# Fitting a nanobody to an NlpC/P60 family protein

How do you hold on to a surface where aromatic rings and leucines sit among acids, amides and exposed backbone? A binder has to cover the greasy parts while giving partners to any polar groups it takes away from water. That was the problem posed by this site on an NlpC/P60 family protein from Dialister micraerophilus. Nothing here was measured; every structure and binding effect was a computational prediction.

Here was the target: MIEYEDLLDIPYKHNGRDKNGIDCYGLVVEVFKRYGIKVPEYQAPYHDYKKINDLYMEDTNNGIWEKTHYTETAPPLAVAMRLGSSVVNHIGVYIGDNKIIHCTENFNVSVFDNTSPQYKRLIVGYYKLRGVQ

And here was the starting nanobody: QVQLVEYGGGSVQAGGYLRLSCVASGSDFSLNVMGWYRQAPGKERELVASINLDRYTYYADSVKGRFTISRDNAKNTVYLQMNSLKPEDTAVYYCAAVRVDDYSTKYWGQGTQVTVSS

Co-folded model of the target and the binder:
Amino acid sequence: MIEYEDLLDIPYKHNGRDKNGIDCYGLVVEVFKRYGIKVPEYQAPYHDYKKINDLYMEDTNNGIWEKTHYTETAPPLAVAMRLGSSVVNHIGVYIGDNKIIHCTENFNVSVFDNTSPQYKRLIVGYYKLRGVQ
Amino acid sequence: QVQLVEYGGGSVQAGGYLRLSCVASGSDFSLNVMGWYRQAPGKERELVASINLDRYTYYADSVKGRFTISRDNAKNTVYLQMNSLKPEDTAVYYCAAVRVDDYSTKYWGQGTQVTVSS
């Protein structure tokens, strides 16, 4: 499991990609980089859940991200989620040992247990980067 | 609807300690990510500490090592133990709650004043 505790210090910033501020996808980029994996570049539309879900649908349909499960594929895995929404509007990273790391505007970078019932029901799926993992 | 009431604020000399508590009612506390924010006069409200359902915590750099957040789900209460207090910690401290499945709605307490004198 990679070191992640220093990421917990980084505040939320929409489209943030560095230690001065990071958003949900910015955290995906940084965590995958720690595993030696370069992911596609995106900018998340601020509070536009339809556009976020459209990006998710496009990249899973074109096969850039391949659906899998944490019991089948070693970390890192991108984790698509619904946070107060009927569509995918959030993303985190499975980092092993039943831990998902994610970044939200309200509470910055945090970790949760992906087997906890309250968190588990928010998860739509686990994804690996096709041809790399 | 979540209702939050803070307790334990007051005045203390630098180097002292205080323990804040926040009692929640009106919804299932076990579904809430809980946090403490503070706002000094003329400044923006800032996140000080948070604790999620699995008890993973966050601390702002300015309080790391001095403050400890904890929760007691049986009592619907979140605590902030504040040690080695500095005049810079002077602020109104607010309890906040966000349901794990609805990050768009944040609930606030009315706040409690903490004053740290030199």

I number residues sequentially along each chain, without an antibody scheme. Each variant was made from the best design so far, which I call the parent.

## Around the target's Leu8 and Phe107

We began in CDR2 with Y58L, at a tyrosine that rested on the target's Leu8. Once this change was made, the binder was predicted to grip about as tightly as the parent, which stayed. Leucine still reached Leu8, so the ring seemed dispensable, although a framework salt bridge to the target's Asp9 disappeared along with a nearby repulsion.

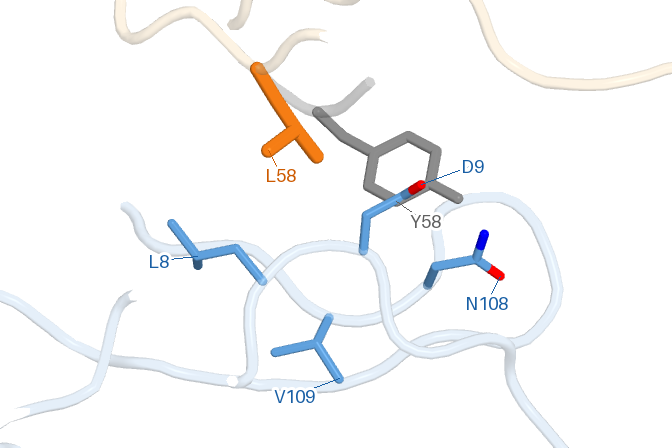
Y58L near the target's Leu8 and Asp9, with the old side chain gray, the new one orange and target residues blue. These views use one predicted model apiece and draw its polar contacts as dashes; the description keeps to bonds found in a majority of the models.

V33W enlarged a CDR1 valine lying against the target's Phe107. After this change, the predicted affinity was lower, and the valine stayed. No reliable binding arrangement emerged; perhaps tryptophan was too bulky for the space.

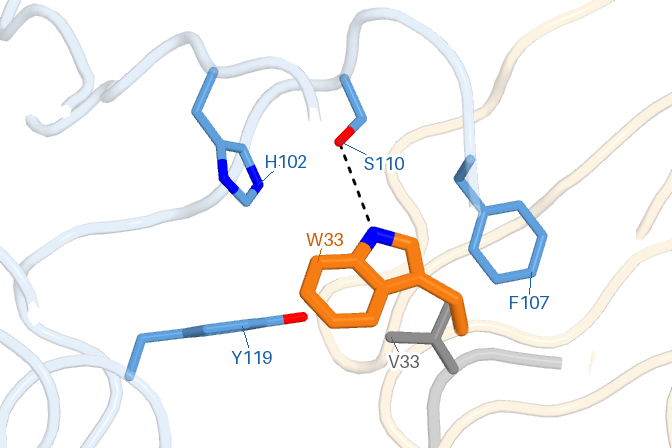
V33W beside the target's His102, Phe107 and Tyr119.

## Where CDR2 and CDR3 met the target

Next came L53I+V100F+Y103T. In CDR2, Leu53 touched the target's Gln118 and Tyr119. In CDR3, Val100 touched the target's Tyr119 and Leu122, while Tyr103 lay against its Leu83 and Thr104 and made a backbone hydrogen bond to its Asn106.

Modeled together, these changes appeared to enhance binding, and this variant became the parent. Ile53 kept the same partners, Phe100 added the target's Gln118, and Thr103 retained only the backbone bond. The phenyl ring may have covered the target's helix better, but no single change could be credited.

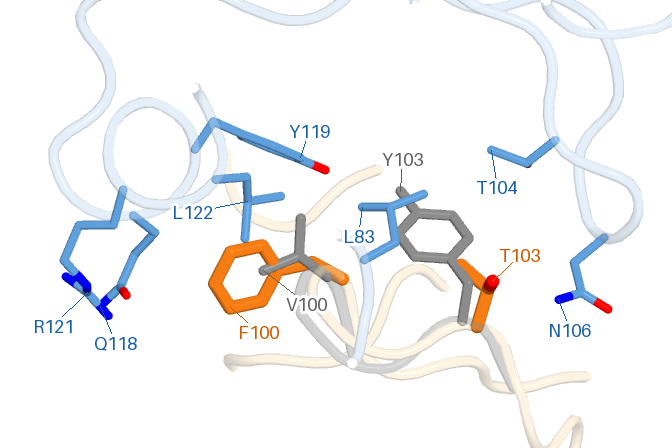
V100F and Y103T with the target's Leu83, Thr104, Asn106, Gln118, Tyr119 and Leu122.

Y56N+V98M replaced a CDR2 tyrosine touching the target's Asp113 and a CDR3 valine touching its Asn106 and Phe107. What the pair did, basically, was sharply reduce predicted binding, so it was dropped. With no dependable structure, lost packing at 56 and crowding at 98 both remained guesses.

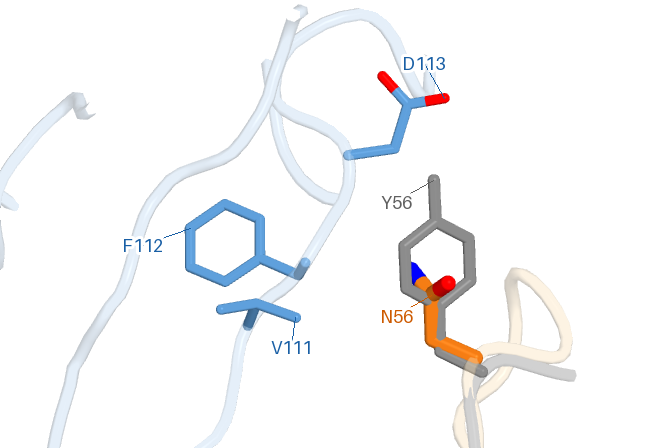
Y56N beside the target's Val111, Phe112 and Asp113.

T103Y restored the CDR3 tyrosine, where threonine offered just a backbone bond to the target's Asn106. The computed verdict: probable improvement, and a new parent. Tyrosine kept that bond and added packing against the target's Thr104 and Phe107, which likely explained the gain. So the earlier triple change had apparently succeeded despite its threonine.

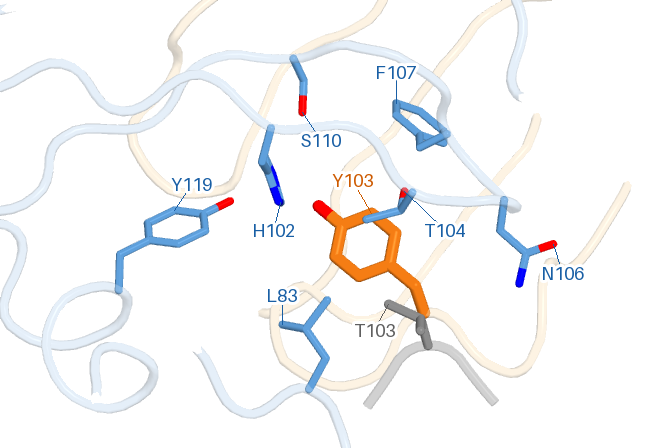
T103Y among the target's Leu83, His102, Thr104, Asn106 and Phe107.

I53Y+Y56F altered two CDR2 residues, the first against the target's Gln118 and Tyr119, the second along its Val111, Phe112 and Asp113. With both changes made, the binder was expected to grip more loosely, and the parent stayed. Tyr53 gained a backbone bond to the target's Tyr119, and Phe56 moved toward its Tyr4 and Leu8. However, CDR3 lost contacts with the target's Gly84 and Leu122, suggesting that one loop had gained at another's expense.

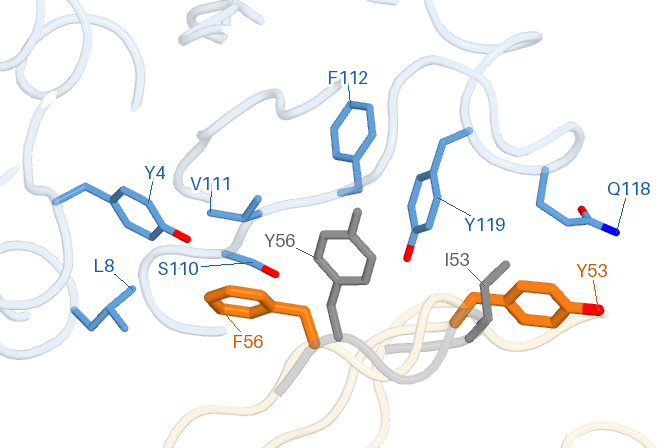
I53Y+Y56F with the target's Tyr4, Leu8, Val111, Gln118 and Tyr119.

D101M+S104T took us back to CDR3. Asp101 shared a backbone hydrogen bond with the target's Gly84 and touched its Leu122, while the backbone of Ser104 bonded to its Asn106. After these changes, the computed affinity was far lower, and neither was kept. The complex could not be placed with confidence. Side chains influence backbone shape, so either change might have distorted the loop.

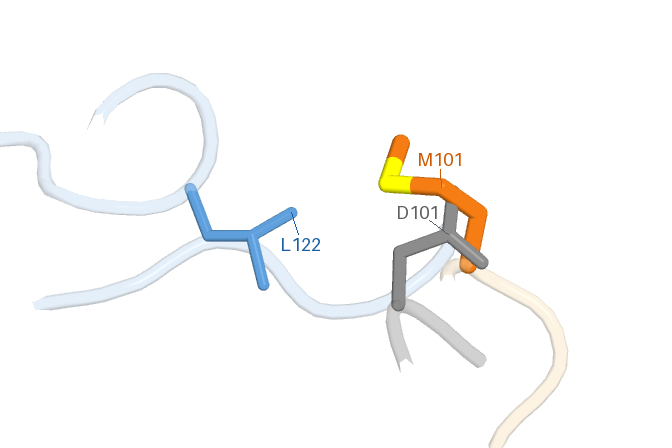
D101M next to the target's Leu122.

## CDR1 and the neighboring loops

L31F put a ring in place of a CDR1 leucine that only grazed the target's Gln118. When modeled, it appeared to impair binding severely, and it was set aside. No convincing arrangement emerged, and so slight an original contact did not explain the loss.

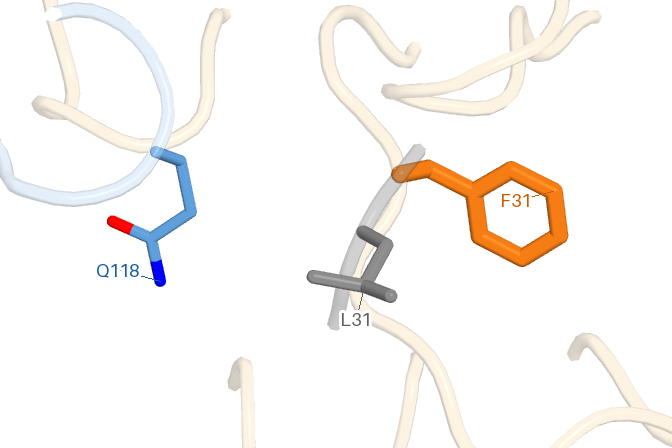
L31F near the target's Gln118.

G35E replaced a CDR1 glycine just within reach of the target's Phe107. Its effect, basically, was to cut predicted binding drastically, so glycine stayed. The structure was uncertain, but a charged side chain may have found neither room nor a partner beside that ring.

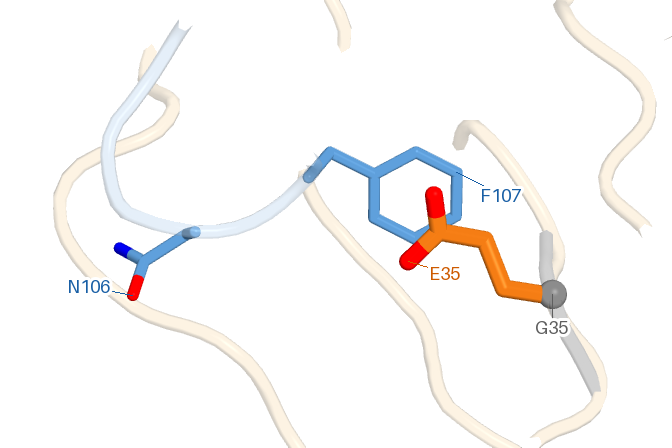
G35E laid onto the parent's pose, with the target's Asn106 and Phe107.

V33I added one carbon to the CDR1 valine on the target's Phe107. The prediction here was a probable improvement, and the change was carried forward. Isoleucine touched the same ring, while the binder's Val98 let go of it. Perhaps isoleucine filled a small space that tryptophan had overfilled.

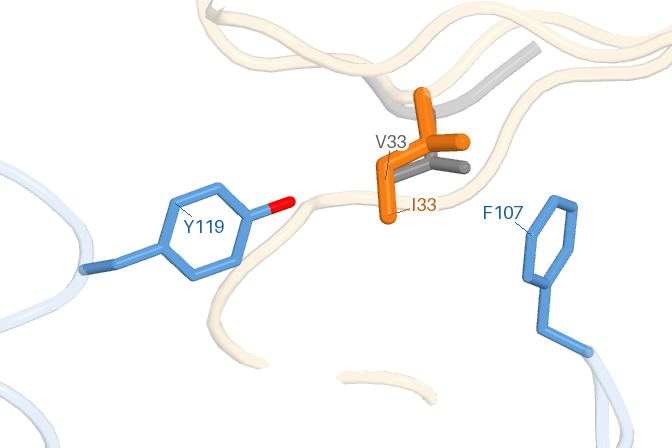
V33I with the target's Phe107 and Tyr119.

Y56I+S104N changed the CDR2 tyrosine on the target's Phe112 and Asp113, and the CDR3 serine whose backbone bonded to its Asn106. Once these changes were made, the binder was predicted to grip more tightly, and it became the parent. Both new residues kept those contacts, which left the cause of the gain, and each change's share, unresolved.

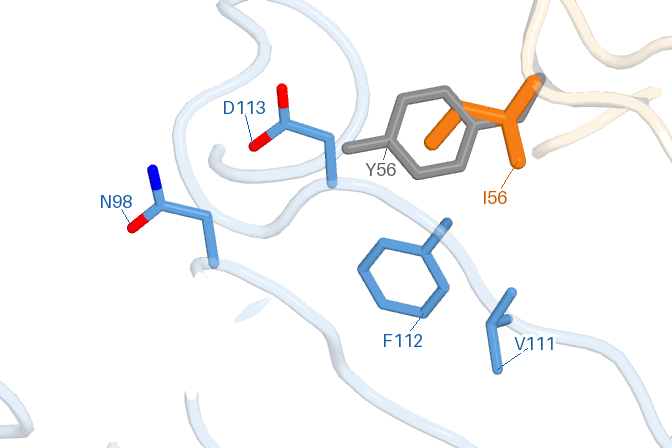
Y56I along the target's Val111, Phe112 and Asp113.

L31F was then tried on this parent, where the leucine still brushed the target's Gln118. Afterward the predicted affinity was much lower, and the change was discarded. Phe31 found no lasting partner, and the binder shifted, losing contacts with the target's Asp113, Gln118 and Tyr119. The ring may have disturbed how the loops sat.

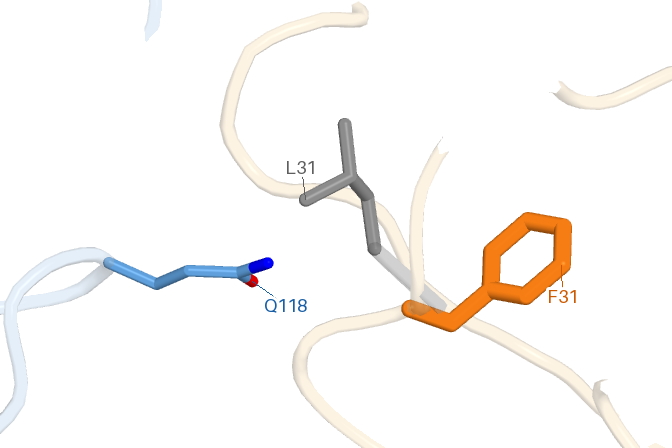
L31F and the target's Gln118.

L31F+N32L combined that change, at the fringe of the target's Gln118, with one at a CDR1 asparagine that had no consistent target contact. The modeled pair appeared to leave binding about unaffected, so the parent stayed. Phe31 now rested against Gln118. Leu32 apparently offset the cost of the ring, perhaps by reshaping the loop, since it made no steady contact itself.

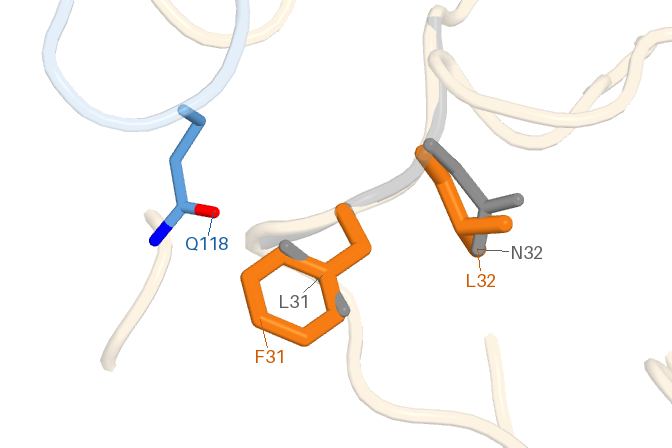
L31F+N32L near the target's Gln118.

## Around the target's Ser116 and Tyr119

D54K+F100D reversed one charge and introduced another. In CDR2, Asp54 hydrogen-bonded to the target's Ser116 and touched its Tyr119; in CDR3, Phe100 covered its Gln118, Tyr119 and Leu122. What this did was greatly reduce computed binding, and the parent stood. No trustworthy structure resulted. Losing the hydrogen bond, or putting a carboxylate on a greasy patch, could each have been responsible.

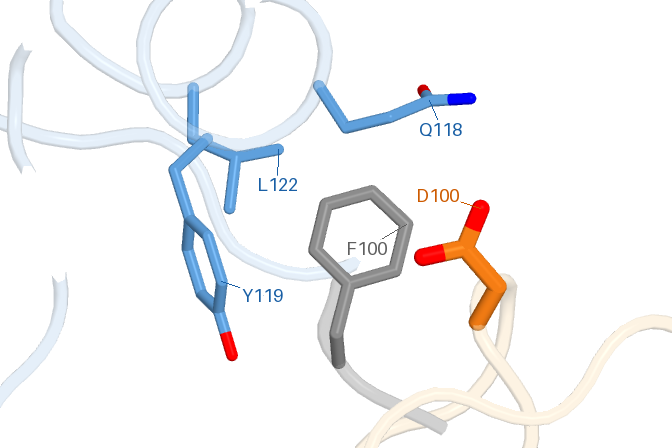
F100D laid onto the parent's pose, with the target's Gln118, Tyr119 and Leu122.

D54G removed the CDR2 side chain that met the target's Ser116 and Tyr119. The computed verdict: probable impairment, and a large one, so aspartate stayed. The binder moved, leaving Gly54 skimming the target's Ser85, Val87 and Asn89, and CDR3 lost contacts too. I would infer that the aspartate had helped set the binder's orientation.

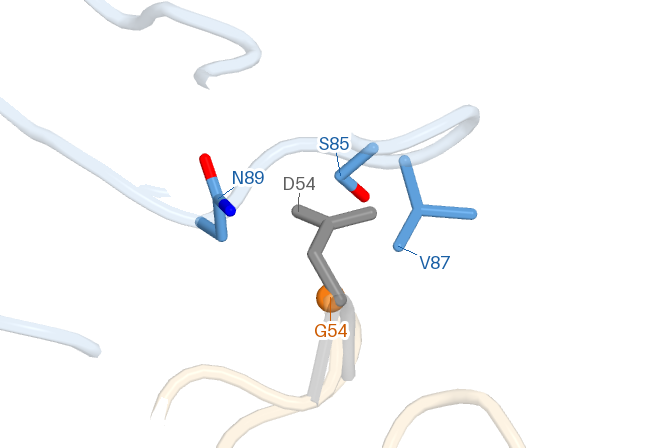
D54G with the parent laid onto the variant's pose, near the target's Ser85, Val87 and Asn89.

## The interface as a whole

The best design carried V33I+L53I+Y56I+V100F+S104N. It was predicted to bind far better than the start, through a confidently modeled interface.

Its sequence was: QVQLVEYGGGSVQAGGYLRLSCVASGSDFSLNIMGWYRQAPGKERELVASINIDRITYYADSVKGRFTISRDNAKNTVYLQMNSLKPEDTAVYYCAAVRFDDYNTKYWGQGTQVTVSS

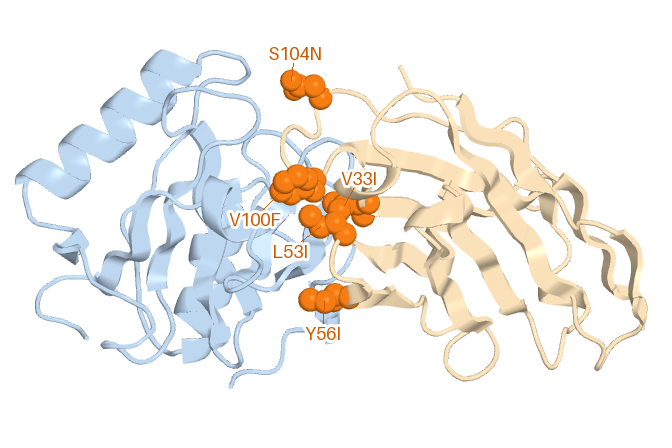
The final complex, with the target pale blue, the binder pale orange and the changed side chains as orange spheres.

So what did this target want? In CDR3, the predictions favored two aromatic side chains: Phe100 over the target's Gln118, Tyr119 and Leu122, and Tyr103 against its Leu83, His102, Thr104 and Phe107. Around them, they favored a loop whose backbone could hydrogen-bond to the target's Gly84 and Asn106.

Elsewhere they favored a medium-sized aliphatic residue at binder position 33, against the target's Phe107, and an aspartate at 54 to accept a hydrogen bond from its Ser116. The binder's Ile53, Ile56 and Asn104 also belonged to favored combinations, although, like Phe100, none was tested alone.

The predictions argued against tryptophan at binder position 33, glutamate in place of Gly35, glycine at 54, and phenylalanine at 31 without Leu32 beside it. More tentatively, since those changes came in pairs, they also argued against putting a charge at 100 or replacing Val98 or Asp101.